# Substitutions in a nanobody against a FeoA-like protein

The target is a ferrous iron transporter FeoA-like domain-containing protein from Clostridia.

Target sequence: MTLKQGKNNQTYQVLSIKTEQKLERRLEALGLTQGTHITILNNDKKGSLTAKFRGTRFALGKRIADHIEVKEVPCS

Starting nanobody, numbered sequentially rather than by an antibody scheme: EVQLVESGGGLVQPGRSLTLSCAASGFTVSAVEVGWYRQAPGKQRELVAAIGYGMLAYADSVKGRFTISRDNAKNSIYLQMNSLRPEDTALYYCAAYFLDTEKWYWGQGTQVTVSS

Backbone model:
């Protein structure tokens, strides 16, 4: 599944980032790497997807979020 | 010749607000990633807020209190800082990251001190 499909208050593990290589490197430098746990804070149909990982909160455009492959991680 | 010039820093009391400004030249602020970073004495420089390339990021420590914005007409970047705390005391830098060259450009920094 992609991060764009994520549900509010759910945590996912990043499997891959299928963006342009330079954007992938920038996202990785910000801490968004394979294996990272990312929690959806808000993913309404309008606007950007809001998420949190590694002490940083991000709003990502839906196009970027659709290129981040993830898997569900059970909450505790 | 890329240049970034910060202004608006100063001494303020806890709980007050402050707006930082960054005048950019040599590039268009909407075309790249721009942001604010801060460095307190003895600490590593850390992200405060960044916007660009379809992303908007805030450090958890400032979410809900600080807002980054851009003014394309003035080619400027702003940081609205509300509910300031002593731990926000730092030298604040405006920065631009050009994705196509993977190069950083930094301003000189503006000091923000939050103290009674």
């Amino acid at each position: 599944m992609t991060l764009k499909q994520g549900k509010n208050n759910q945590t996912y593990q990043v499997l891959s980032i299928k963006t342009e290589q330079k954007l992938e490197r920038r996202l990785e430098a910000l801490g968004l790497t394979q294996g990272t746990h990312i929690t959806i804070l808000n993913n309404d149909k309008k606007g950007s997807l809001t998420a949190k990982f590694r002490g940083t909160r991000f709003a990502l455009g839906k196009r970027i979020a659709d290129h981040i492959e993830v898997k569900e991680v059970p909450c505790s | 010749e890329v240049q970034l010039v910060e202004s608006g820093g100063g001494l303020v009391q806890p709980g007050r607000s402050l707006t930082l400004s960054c005048a950019a030249s040599g590039f268009t602020v909407s075309a790249v990633e721009v942001g604010w970073y801060r460095q307190a004495p003895g600490k590593q420089r850390e992200l405060v807020a960044a916007i660009g390339y379809g992303m908007l990021a805030y450090a958890d420590s400032v979410k809900g209190r600080f807002t980054i914005s851009r003014d394309n007409a003035k080619n400027s970047i702003y940081l609205q800082m509300n509910s300031l705390r002593p731990e926000d005391t730092a030298l604040y830098y405006c920065a631009a990251y050009f994705l196509d060259t993977e190069k950083w450009y930094w301003g000189q920094g503006t000091q923000v001190t939050v103290s009674s």

Every structure and change in binding described here is predicted, not measured.

## CDR1 and the CDR2 strand

The first mutant changes the binder's E to Q at position 33 and L to F at position 56. E33, in CDR1, forms a salt bridge with target R26, and L56, in CDR2, shares a backbone hydrogen bond with target A59. In this variant, the binder's predicted hold on the target is far weaker. No reliable complex emerges. Losing the charge opposite R26 could be responsible, though so could the phenylalanine, and the starting design remains the incumbent.

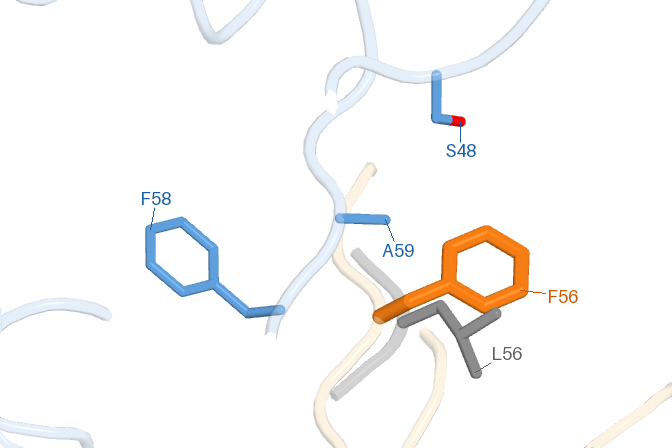
L to F at position 56, with the old side chain gray, the new one orange, and target S48, F58 and A59 blue. Each close-up shows one of several predicted models, with close polar atoms joined by dashes; some don't hold up in repeat predictions, and the text doesn't count them.

Next come E to I at position 33, again replacing the partner of target R26, and G to Y at position 54, whose backbone bonds to that of target G61. After these substitutions, the binder likely binds much more loosely. Its placement becomes uncertain. Isoleucine cannot form the salt bridge, and tyrosine may not fit where glycine does.

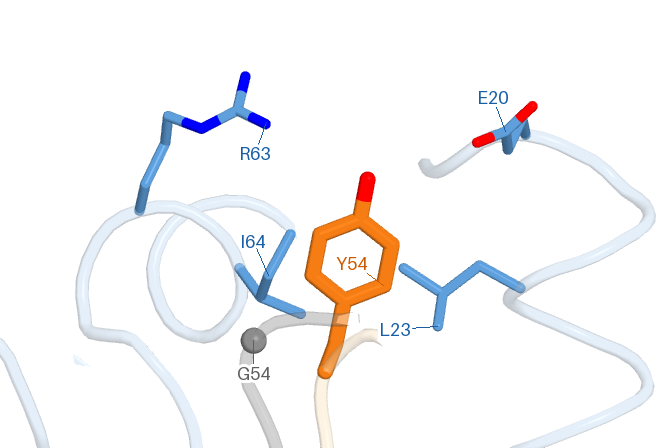
G to Y at position 54, beside target E20, L23, R63 and I64.

The third mutant has A to G at position 57 and Y to W at position 97. Binder A57 rests against target F58, and Y97, in CDR3, against target R26. For the complex, this pair is predicted to enhance affinity, and it becomes the incumbent. G57 only grazes target R57 and F58, while W97 keeps the contact with R26. Elsewhere, binder L47 and M55 now lean on target F58, and M55 gains target I64 but loses L60. Removing a methyl group may let the neighbors settle closer, and an indole offers arginine a broader aromatic face; either could supply the gain.

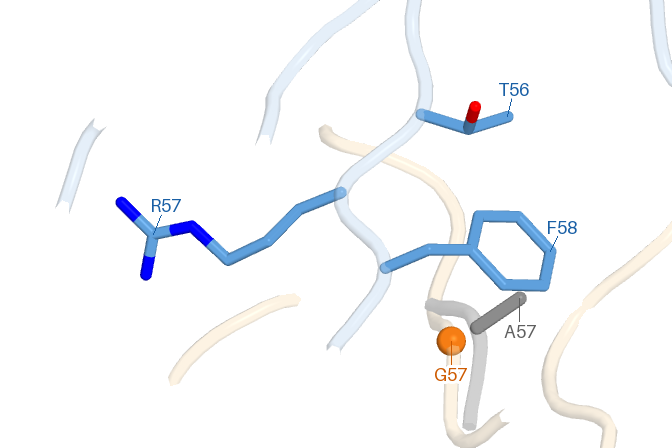
A to G at position 57, facing target T56, R57 and F58.

On that background come Y to F at position 53 and G to D at position 54. Binder Y53 brushes target L23, R63 and I64, while G54 makes its backbone bond to target G61. In this variant, the modelled hold is far weaker. There is no dependable structure to inspect, but aspartate may disturb a backbone geometry that glycine adopts easily. The lost hydroxyl at 53 could also contribute.

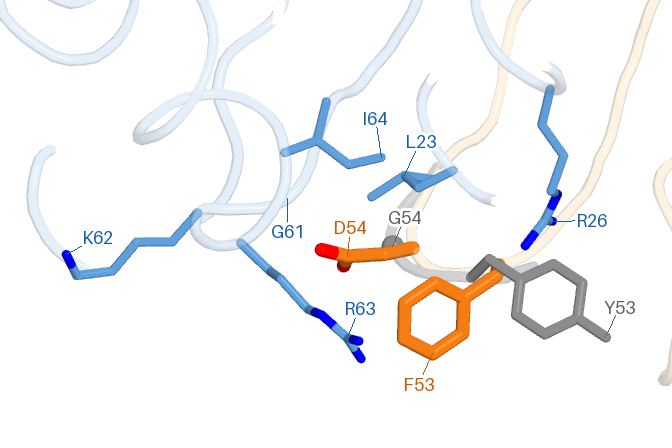
Y to F at position 53 and G to D at position 54, near target L23, G61, R63 and I64.

## CDR3 and the target helix

The next substitution is L to K at position 99, where the binder's leucine lies against K22 and L23 of a target helix. After this change, the binder likely binds far more loosely, with no clear bound arrangement. The cost belongs to this position alone, plausibly because lysine trades a branched nonpolar contact for a positive charge beside an already basic helix.

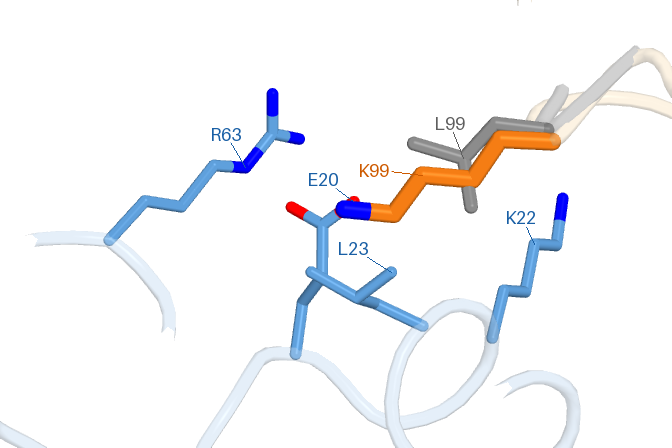
L to K at position 99, overlaid on the incumbent's pose near target E20, K22, L23 and R63.

Another mutant combines G to R at position 54, opposite target G61, with E to R at position 102. Binder E102 lies along target K22 and forms a salt bridge with R25. The pair is predicted to reduce affinity sharply, and the interface is left unresolved. Arginine at 102 would face a like charge, while at 54 it could crowd the backbone pairing.

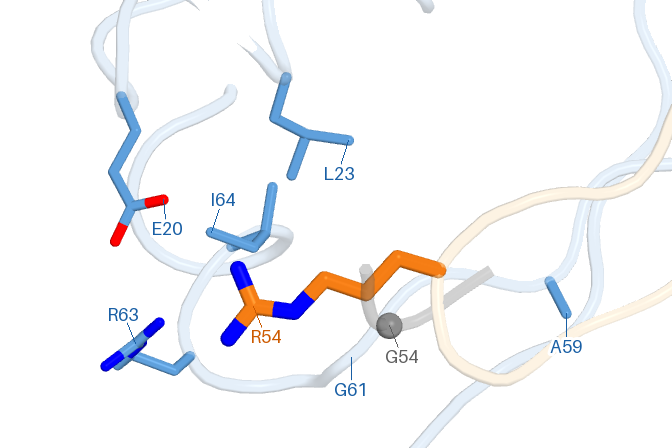
G to R at position 54, among target E20, L23, G61, R63 and I64.

Then comes W to Q at position 104, where the binder's tryptophan presses on target R26. In this variant, the predicted hold is stronger, and Q104 joins G57 and W97 in the incumbent. The glutamine hardly reaches R26, while binder M55 regains target L60. The contacts do not fully explain the gain, though a smaller residue here may let CDR2 seat better.

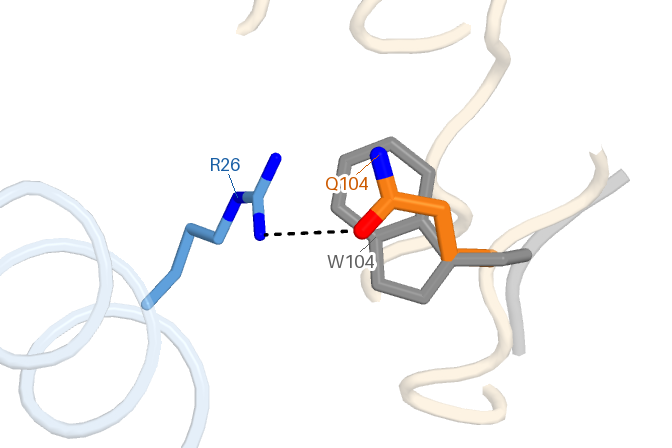
W to Q at position 104, beside target R26.

## Along the paired strands

The following mutant carries Y to D at position 53 and A to I at position 59. Both binder residues are peripheral: Y53 now skims only target I64, and A59 skims target G55 and T56. After these substitutions, the binder likely binds much more loosely. No trustworthy complex results, and such light contacts do not explain why. The tyrosine may help shape its own loop, or isoleucine may be too bulky.

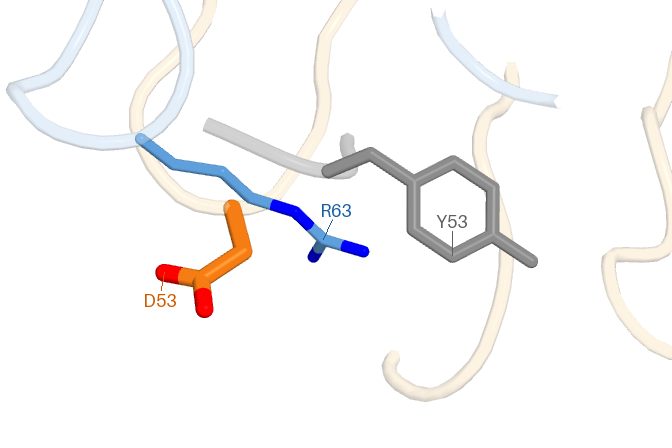
Y to D at position 53, superposed on the incumbent's pose near target R63.

Next are L to Y at position 56, which pairs with the backbone of target A59, and E to Y at position 102, which meets target K22 and R25. This combination is computed to reduce affinity greatly, leaving the binder's position undefined. Tyrosine cannot replace the charge facing R25, and a ring at 56 may add a separate cost.

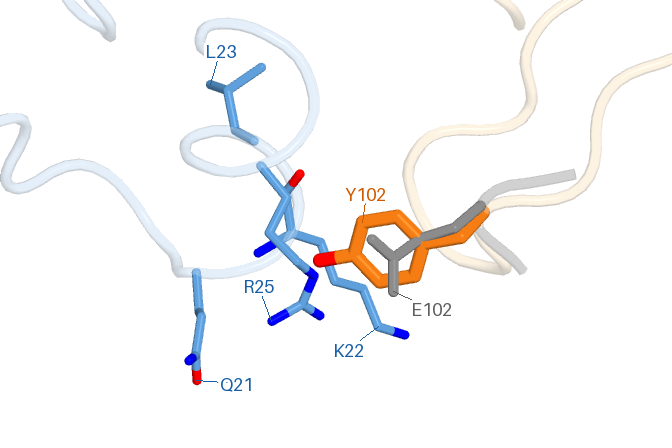
E to Y at position 102, overlaid on the incumbent's pose beside target Q21, K22, L23 and R25.

Two neighbors change together: L to M at position 56 and G to Q at position 57. The leucine bonds to target A59 through its backbone, and the glycine lightly touches target R57 and F58. In this variant, the expected hold is far weaker, without a credible bound geometry. Glutamine may need room that the paired strands lack, although methionine cannot be cleared.

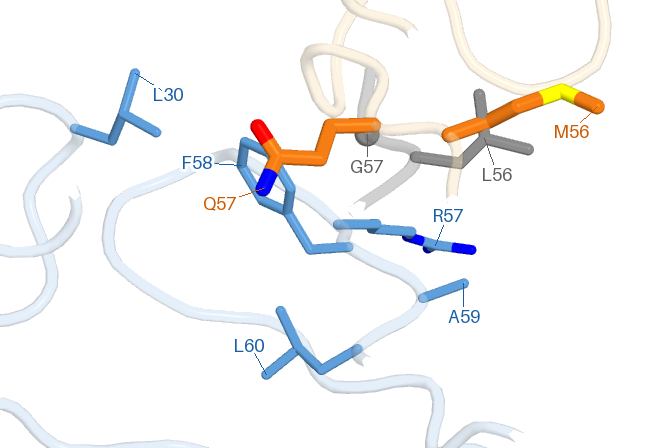
L to M at position 56 and G to Q at position 57, set on the incumbent's pose against target R57, F58, A59 and L60.

The next mutant has only G to L at position 57, replacing that same light contact with target R57 and F58. After this substitution, the binder likely binds far more loosely. L57 does nestle against target T56 and F58, but binder M55 loses target L30 and I64, and binder D60 no longer rests on target T56. The leucine seems to act as a wedge, making local contacts at the expense of its neighbors.

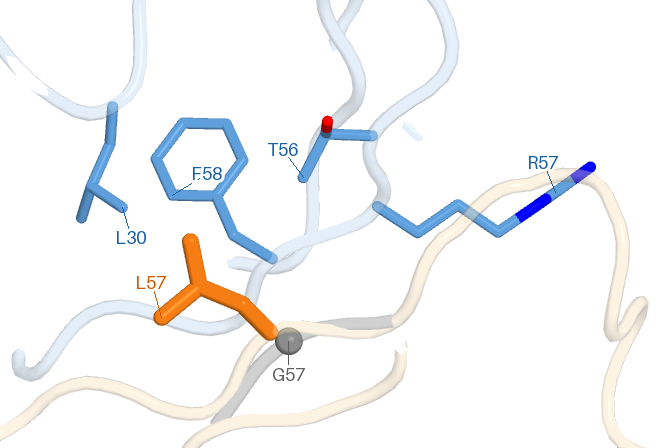
G to L at position 57, with target L30, T56, R57 and F58.

## The CDR3 tip and the CDR2 flanks

Now come Y to E at position 53, at the fringe of target I64, and L to W at position 99, against target K22 and L23. The pair is predicted to be strongly affinity-reducing, and it yields no convincing complex. Tryptophan is hydrophobic but may be too large for the leucine's place; the new charge at 53 may matter as well.

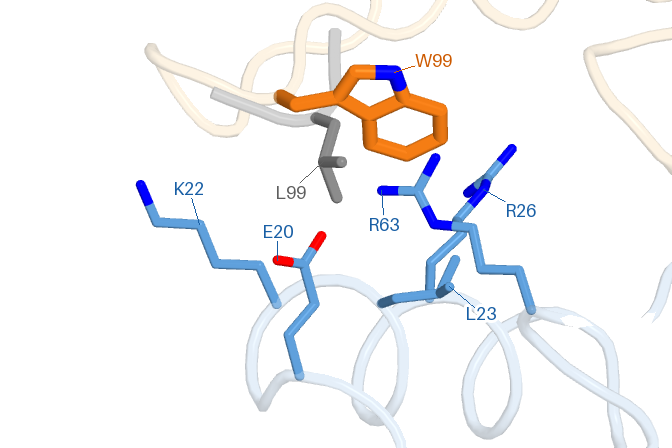
L to W at position 99, superposed on the incumbent's pose near target K22, L23 and R26.

The next pair is L to T at position 99 and E to Y at position 102, binder residues that together cover target K22, L23 and R25. In this variant, the computed hold is much weaker. The binder cannot be placed reliably, perhaps because it gives up both nonpolar surface and a salt bridge along one helix.

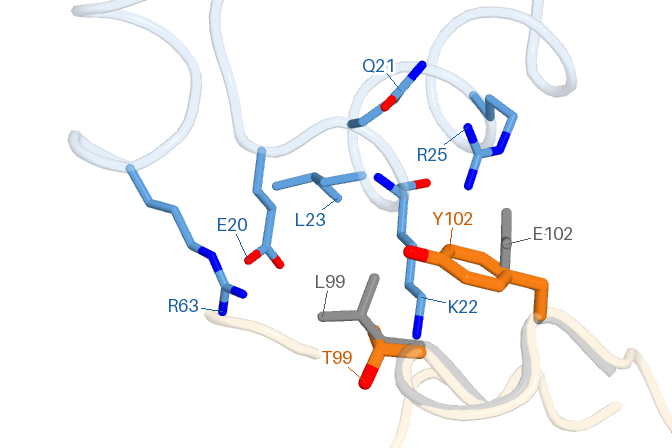
L to T at position 99 and E to Y at position 102, overlaid on the incumbent's pose by target K22, L23 and R25.

Another mutant has L to T at position 56, the backbone partner of target A59, and E to D at position 102, the charge partner of target R25. After these substitutions, the binder likely binds far more loosely, and its orientation is unclear. Aspartate keeps the charge but may fall short of R25, or threonine may alter how the strand sits.

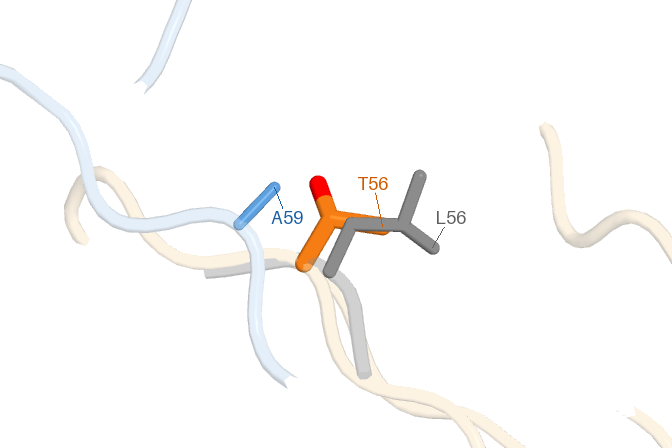
L to T at position 56, opposite target A59.

Then come A to V at position 59 and D to E at position 100. Binder A59 brushes target G55 and T56, and D100 has a backbone hydrogen bond to target K22. This pair is predicted to enhance affinity and is carried into the incumbent. V59 and E100 make the same contacts as their predecessors, so the gain has no visible source. Valine's preference for strands or glutamate's longer reach near a basic helix might help.

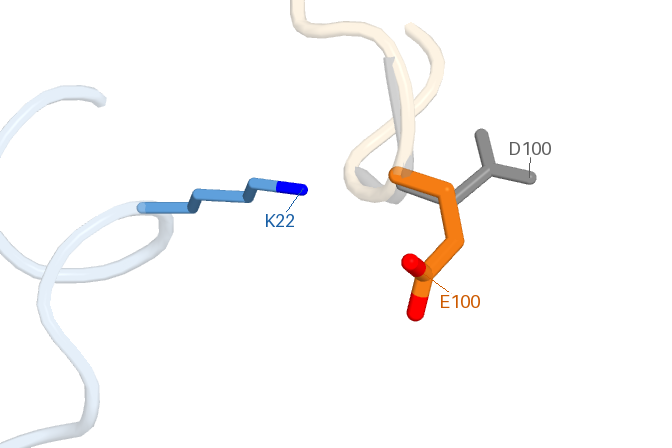
D to E at position 100, beside target K22.

On this incumbent come G to N at position 57, close to target R57 and F58, and L to E at position 99, against target K22 and L23. In this variant, the predicted hold is far weaker, and the incumbent stands. No well-defined complex appears. Asparagine may crowd the strands, and glutamate, despite a charge suited to the helix, may be a poor replacement for leucine's packing.

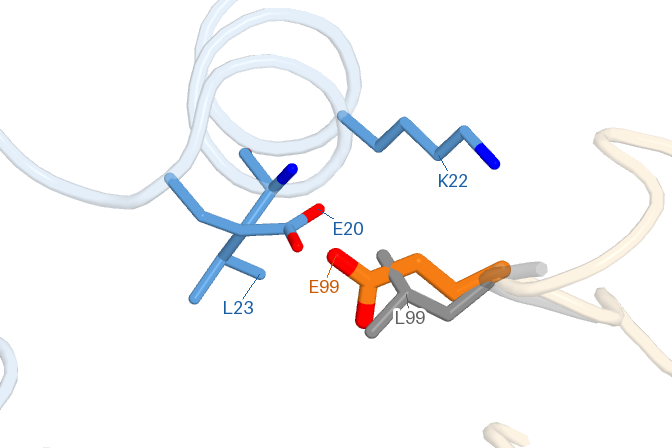
L to E at position 99, set on the incumbent's pose near target E20, K22 and L23.

## The whole interface

The best design carries G57, V59, W97, E100 and Q104, and is predicted to bind far better than the starting nanobody, with a confidently modelled interface.

Final sequence: EVQLVESGGGLVQPGRSLTLSCAASGFTVSAVEVGWYRQAPGKQRELVAAIGYGMLGYVDSVKGRFTISRDNAKNSIYLQMNSLRPEDTALYYCAAWFLETEKQYWGQGTQVTVSS

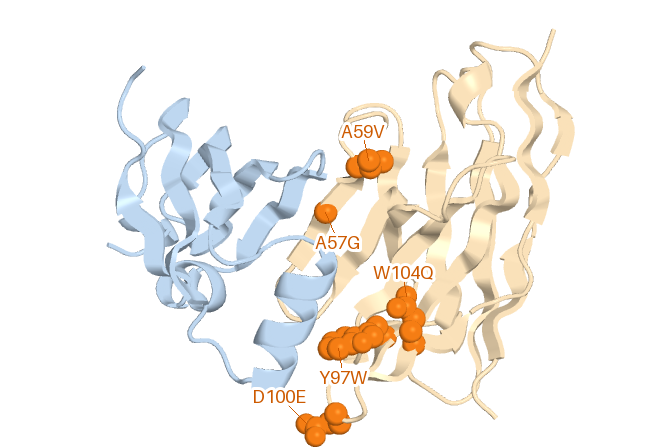
The final complex, with the target pale blue, the binder pale orange and the side chains that differ from the start as orange spheres.

The predictions favor a binder that pairs along the target's exposed strand. Binder G54, L56, Y58 and D60 bond backbone to backbone with target G61, A59, R57 and G55, respectively. Hydrophobic side chains support this pairing, with binder M55 on target L27, L30, L60 and I64, and framework L47 on target F58. Binder D60 adds salt bridges to target K52 and R57.

On the basic helix, they favor acids combined with nonpolar packing. Target R26 takes a salt bridge from binder E33, a hydrogen bond from Y37 and an aromatic contact from W97. Binder L99 covers target K22 and L23, E100 makes a backbone hydrogen bond to K22, and E102 pairs with R25. At binder position 104, glutamine is preferred to tryptophan despite making less contact.

The clearest things to avoid, each tested alone, are leucine's bulk at position 57 and lysine at position 99. The predictions also favor keeping binder E33, Y53, G54, L56 and E102, since every mutant that replaces one fares much worse, although each of those mutants carries a second substitution.